# Mutating a minibinder against azurin

Target, azurin: MFAKGILVAALMLGSSAVMAKTCDVELEANDAMSFNTKELKVDGDCTEAKLTLKHVGKMPKSAMGHNVVITKTDDFKKVAKAAGKVSAEDNYVPKDDARVLAHTKLIGGGESDTITIPLDKFEKGGDYTFFCSFPGHWSVMKGKFVFG

Starting binder: NNNQIIKKILQKILKKAQKILKKIVKKVRPRIKDQDDKDIFEGLVQAIKFMQKQAKIYKNKVTEKSLKVAKGLLKNIFAEIEKLPKN

Computed backbone of the complex, before any changes:
Amino acid sequence: MFAKGILVAALMLGSSAVMAKTCDVELEANDAMSFNTKELKVDGDCTEAKLTLKHVGKMPKSAMGHNVVITKTDDFKKVAKAAGKVSAEDNYVPKDDARVLAHTKLIGGGESDTITIPLDKFEKGGDYTFFCSFPGHWSVMKGKFVFG
Amino acid sequence: NNNQIIKKILQKILKKAQKILKKIVKKVRPRIKDQDDKDIFEGLVQAIKFMQKQAKIYKNKVTEKSLKVAKGLLKNIFAEIEKLPKN
Repeated sequence: MFAKGILVAALMLGSSAVMAKTCDVELEANDAMSFNTKELKVDGDCTEAKLTLKHVGKMPKSAMGHNVVITKTDDFKKVAKAAGKVSAEDNYVPKDDARVLAHTKLIGGGESDTITIPLDKFEKGGDYTFFCSFPGHWSVMKGKFVFG
Repeated sequence: NNNQIIKKILQKILKKAQKILKKIVKKVRPRIKDQDDKDIFEGLVQAIKFMQKQAKIYKNKVTEKSLKVAKGLLKNIFAEIEKLPKN
């Protein structure tokens, strides 16, 4: 009497598991109202991105504060405009705005902030923009967030 | 004394920046045709106006170093406005 049930158990062991993968991304901002790059690239096999923003300048948060806000490119200007009406205490980021896919805190010179971005909100090959939402900075402090 | 000199320099910078800004808004804004370039222009104007606001709020904390940085930044922002395509 041979084990005819063994075949079913073997198929359960062959299932592919999606592994969590955290990918590091770094970005610098300065007192010249600029980022050090126009592109943040995260491999398509990443499940999350660990983004670190460093403010390498010396000016205070109130005068030359920086953050990173990530949106779909089509939402970028609308969110940047809405951010101009937000307070510094709220990081110049609109509250409860679904168009904001991720954001850091507002930081001043010598500070840094690290966030973990779950990538399940992003589509591979999608069109995303990262920018600083401090009043007026979005015009020159922007770039592409590339997933995939 | 030295603080009074720094405050007077700040006032001169703010007055000059406002004069340049009025000229740019009147003469440059209408000549920018591309919508993306219009958006960059308005963002750069917003940055200048915010710097003026912050300078007034923090006028008693302005140092020679921060004044030099702010002056250089204003110069660079105005240069970026001048680079925008116009017709």

No binding was measured; all structures and outcomes here were computed predictions.

## Q35->K, Q54->K, Y58->F, I81->L

Binder Q54 and Y58 rested against target S62, with Q54 hydrogen-bonding to its backbone; Q35 and I81 had no stable contacts. Predicted affinity after these mutations was reduced. K35 and K54 only grazed the target, and F58 and L81 stayed clear. Losing the hold on target S62 may have contributed.

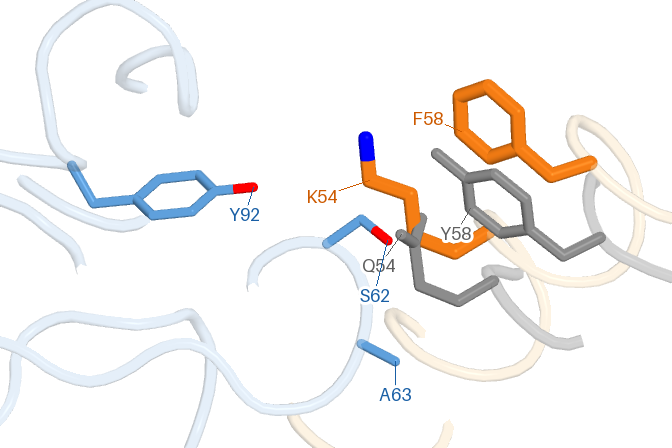
Q54->K and Y58->F near target S62, A63 and Y92, with old side chains gray, new ones orange and target residues blue. Only one of the repeated predictions is pictured each time, with dashes for its possible hydrogen bonds; the text goes by what most predictions agree on, which may be fewer bonds.

## L44->R, Q54->I, Y58->Q, V69->R

Binder L44 touched target S139, Q54 and Y58 met target S62, and V69 lay on target M59. With these mutations, predicted binding suffered badly. The binder could not be placed reliably, perhaps because two nonpolar contact residues had become long and charged.

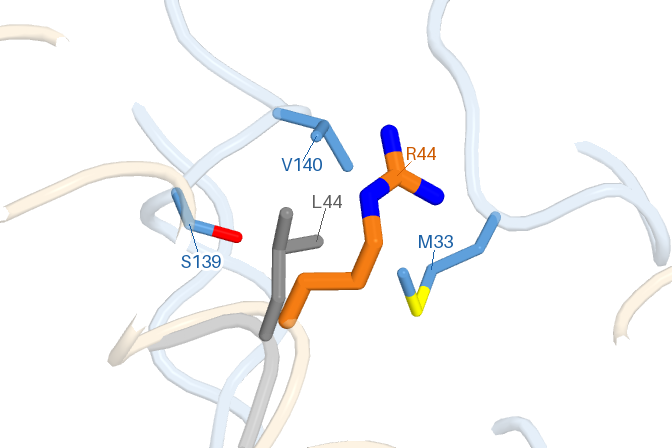
L44->R near target M33, S139 and V140.

## F50->W

F50, in the binder's second helix, packed against target loop residues F134 and P135. Introducing F50->W greatly decreased predicted affinity. No dependable binding geometry emerged, suggesting that the larger ring did not fit this nonpolar patch.

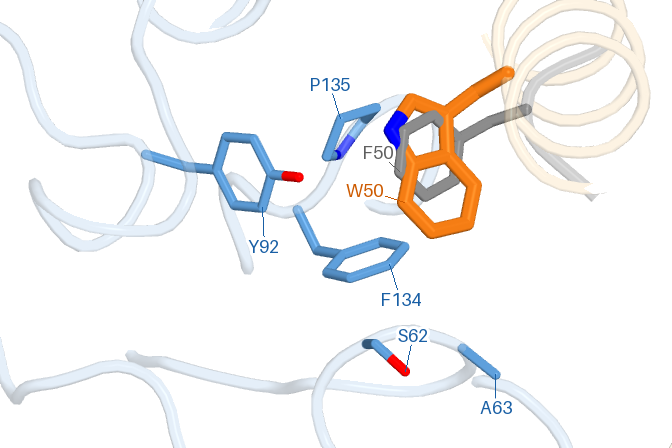
F50->W near target Y92, F134 and P135.

## F50->Y

Next came F50->Y, adding a hydroxyl to the ring that met target F134 and P135. It hurt predicted binding severely. Y50 retained only target P135, and binder Q54 lost its hydrogen bond to target S62. The hydroxyl's bulk or polarity probably displaced the ring.

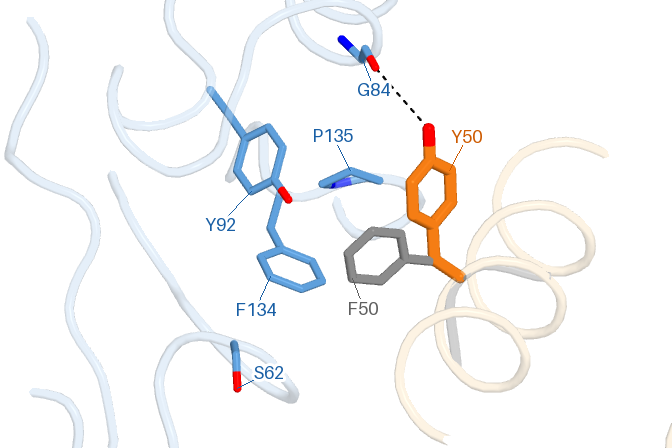
F50->Y near target S62, F134 and P135.

## Q46->G

Binder Q46 lay against target P135 and G136, hydrogen-bonding to the G136 backbone and to target W138. Carrying Q46->G, the modelled complex appeared far less stable than the running best. Its arrangement was uncertain. Glycine removed the side chain, likely costing those interactions and loosening the helix.

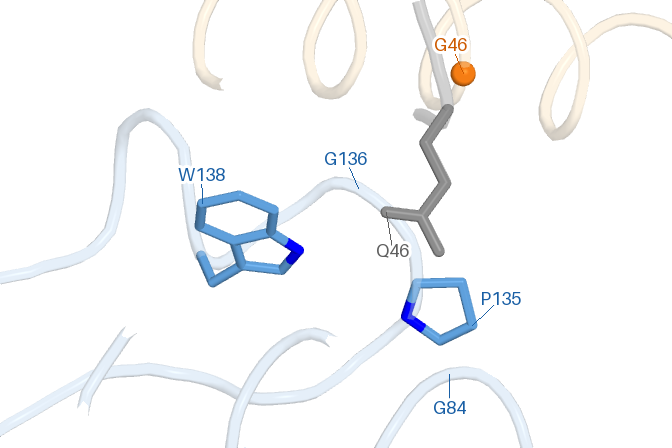
Q46->G near target P135, G136 and W138.

## F50->L

F50->L replaced the binder's ring on target F134 and P135 with a branched aliphatic group. Predicted affinity decreased sharply relative to the running best. No trustworthy placement was found, so hydrophobicity alone seemed insufficient here.

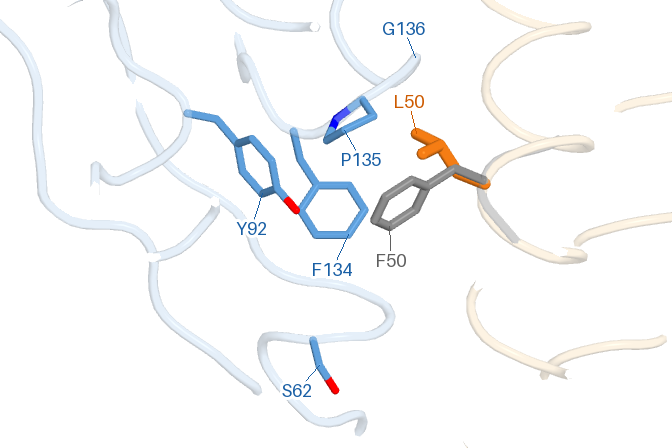
F50->L, overlaid on the earlier design's pose, near target F134, P135 and G136.

## F50->V

F50->V put a still smaller side chain opposite target F134 and P135. Predicted affinity after this mutation was reduced. V50 kept only target F134, binder Q46 lost its bond to target W138, and binder I40 gained a backbone hydrogen bond to target S139. Phenylalanine apparently spanned the patch best, though why valine cost less than leucine was unclear.

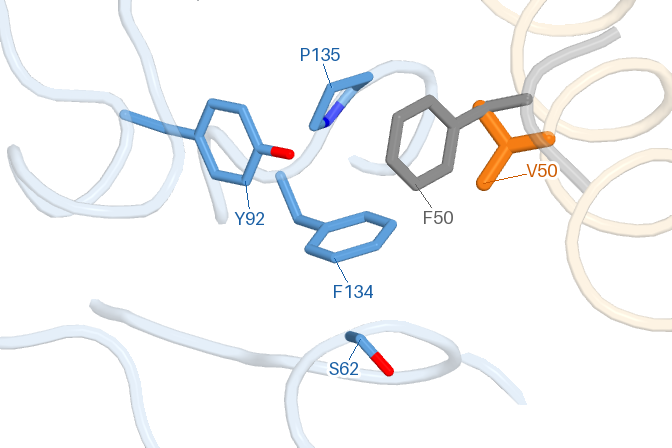
F50->V near target Y92, F134 and P135.

## A47->E, F50->Y, V69->K, L73->K

Binder A47 touched target M33 and G136, and F50 met target F134 and P135. On the third helix, V69 contacted target M59, and L73 target A32 and M64. With these mutations, predicted binding suffered heavily. No clear pose formed. Charges probably suited the methionine-rich surface poorly, although F50->Y had been very damaging alone.

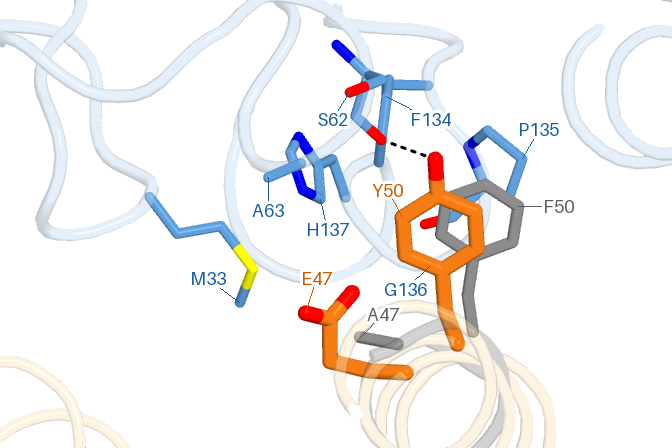
F50->Y and A47->E near target M33, F134, P135 and G136.

## Q46->E, K71->H, N76->V, E80->R

Binder Q46 engaged target P135, G136 and W138, while K71, N76 and E80 on the third helix made no lasting contacts. Introducing these mutations increased predicted affinity, and all four were carried forward.

E46 kept the packing and the bond to target W138 but lost the G136 hydrogen bond. H71 remained free, and V76 met target A32. R80 hydrogen-bonded to the backbone of target A32 and M33 and leaned on target V140. Elsewhere, binder I40 gained contacts with target S139 and V140, while binder D36 lost its salt bridge to target K77. Arginine's reach and ability to donate hydrogen bonds plausibly helped, but no mutation was isolated.

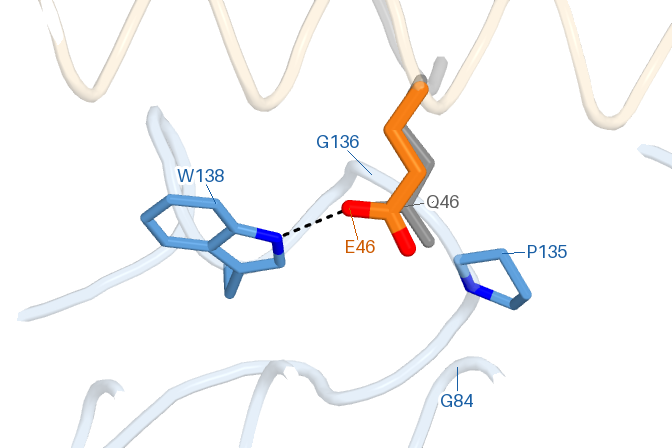
Q46->E near target P135, G136 and W138.

## I40->N, G43->F, F50->L, R80->Y

Binder I40 contacted target S139 and V140, and G43 skimmed the same loop. F50 met target F134 and P135, and R80 held target A32, M33 and V140. These mutations hurt predicted binding severely. The pose was unresolved. F50->L had already been costly alone, and a ring at position 43 may have crowded the loop.

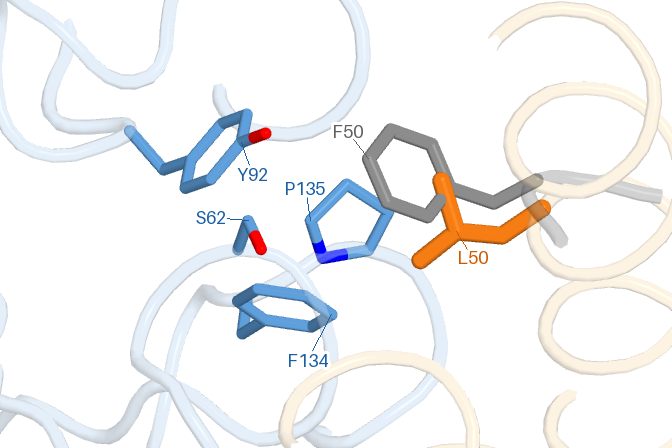
F50->L, overlaid on the earlier design's pose, near target Y92, F134 and P135.

## I40->V, E42->L, A47->Q, R80->N

Binder I40 and R80 both touched target V140, E42 paired with target K81, and A47 brushed target P135 and G136. Carrying these mutations, the modelled complex appeared less stable than the running best. Q47 packed against target M33 and G136, but L42 lost the salt bridge, and V40 and N80 made only glancing contact. The shorter side chains probably lacked reach.

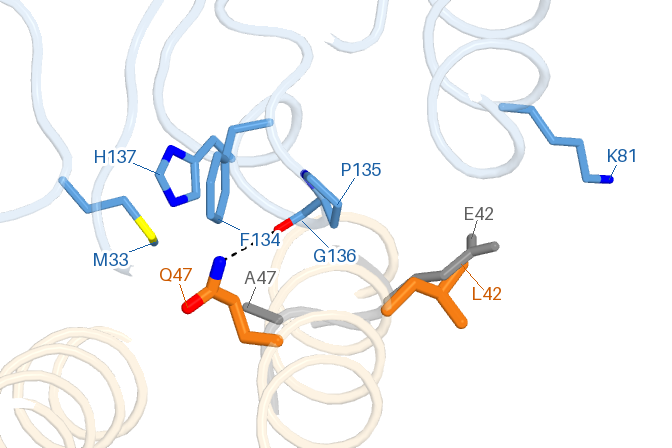
A47->Q and E42->L near target M33, K81 and G136.

## D39->S, E42->K, L73->Y, V76->I

Binder D39 and E42 formed salt bridges with target K77 and K81, respectively. L73 grazed target M59, A63 and M64, and V76 touched target A32. For this variant, predicted affinity decreased steeply relative to the running best. No reliable complex emerged, possibly because one acid was removed and another reversed in charge beside the target's lysines.

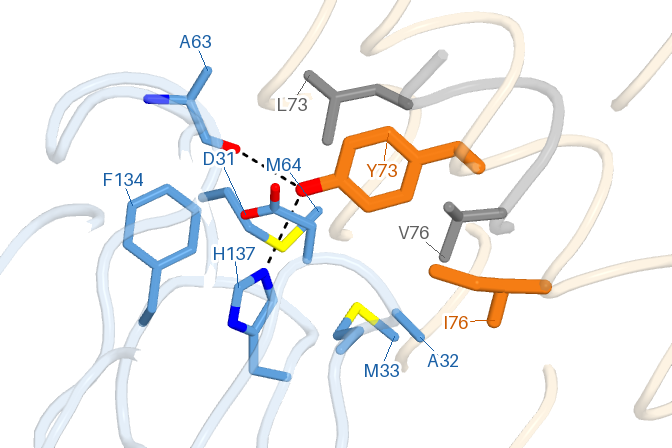
L73->Y and V76->I near target A32, A63 and M64.

## D39->I, E42->D, E46->I, R80->L

Binder D39 and E42 paired with target K77 and K81, E46 bonded to target W138, and R80 to target A32 and M33. Predicted affinity after these mutations was reduced. Both isoleucines preserved packing without the polar bonds, while D42 and L80 disengaged. The binder shifted, gaining contacts that included a salt bridge from its K65 to target D31, apparently too little to compensate.

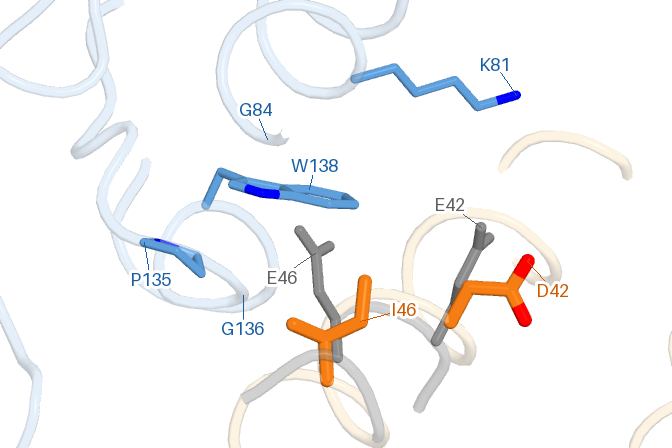
E46->I and E42->D near target K81, P135 and W138.

## V76->S

V76, on the binder's third helix, rested against target A32. With V76->S, predicted binding improved, and this design became the running best. S76 had no persistent target contact, so the contacts did not explain the gain. A small polar residue may simply have been easier to accommodate beside this loop.

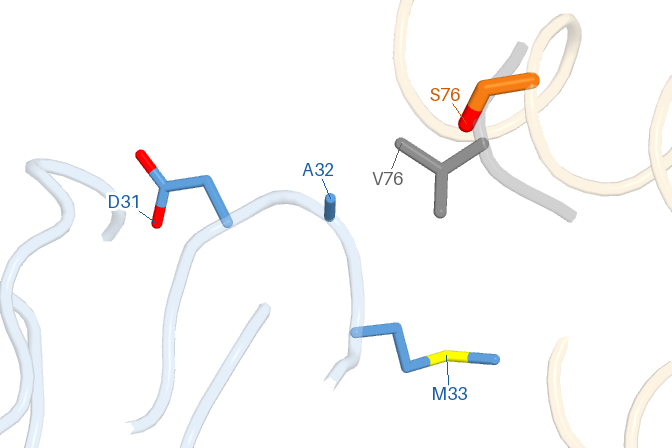
V76->S near target D31, A32 and M33.

## D39->P

Binder D39 paired with target K77, lay against target W138 and made a backbone hydrogen bond to target S139. Introducing D39->P greatly decreased predicted affinity. P39 retained only the W138 contact, and binder I40 and L44 lost their packing, despite new contacts along the third helix. Besides removing the charge, proline likely distorted the second helix.

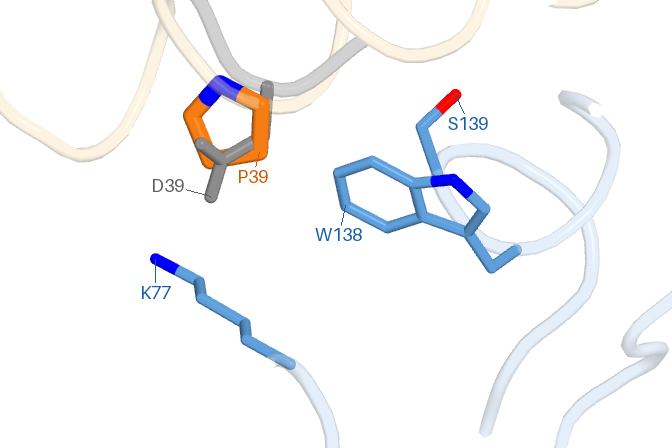
D39->P near target K77, W138 and S139.

## N2->H, L10->F, L44->M, R80->Q

N2 and L10, on the binder's first helix, had no regular target contact. L44 and R80 touched target V140, and R80 also bonded to target A32 and M33. These mutations hurt predicted binding badly. H2 and F10 stayed uninvolved, M44 and Q80 only brushed the target, and binder D39 lost its bond to target S139. A looser grip around target V140 was a plausible cause.

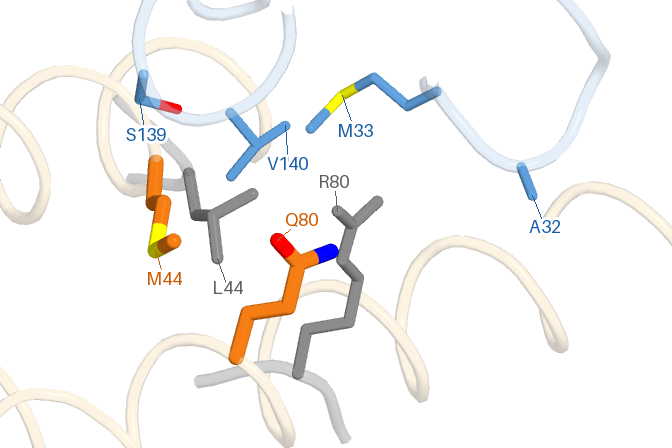
L44->M and R80->Q near target A32, M33, S139 and V140.

## D39->G, E46->H, V69->F, L73->F

Binder D39 engaged target K77, W138 and S139, and E46 met target P135, G136 and W138. V69 and L73 shared target M59, with L73 also reaching target M64. Carrying these mutations, the modelled complex appeared far less stable than the running best. Its geometry was uncertain; the lost acids, the bulkier rings or both could have been responsible.

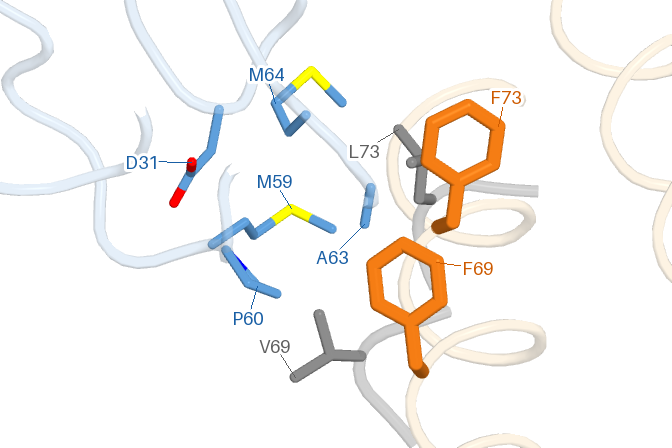
L73->F and V69->F near target M59, P60 and M64.

## What the predictions favored

The best design overall carried Q46->E, K71->H, N76->S and E80->R: NNNQIIKKILQKILKKAQKILKKIVKKVRPRIKDQDDKDIFEGLVEAIKFMQKQAKIYKNKVTEKSLKVAHGLLKSIFARIEKLPKN

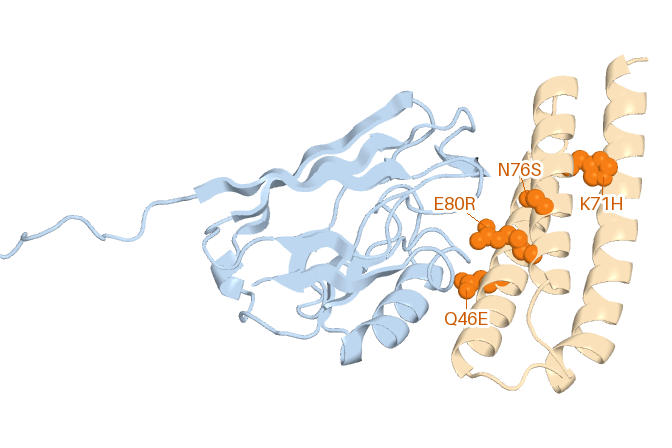
The final complex, with azurin pale blue, the binder pale orange and side chains that differ from the start as orange spheres.

The predictions favored a second helix laid along the target loop from F134 to V140. Binder position 50 did best with phenylalanine, spanning target F134 and P135. Position 46 suited glutamate or glutamine, which could both pack and hydrogen-bond to target W138. An acid at 39 paired with target K77, aliphatic I40 and L44 covered target V140, and small G43 and A47 were retained beside the loop.

On the third helix, aliphatic V69 and L73 met the target's methionines, serine outperformed valine at 76, and arginine at 80 reached the backbone of target A32 and M33. Only positions 39, 46, 50 and 76 were mutated singly, so the other preferences were less certain.

The predictions argued against replacing F50 and against glycine at 46 or proline at 39. More tentatively, they disfavored charges at the nonpolar contacts, removing acids opposite the target's lysines, and giving up R80.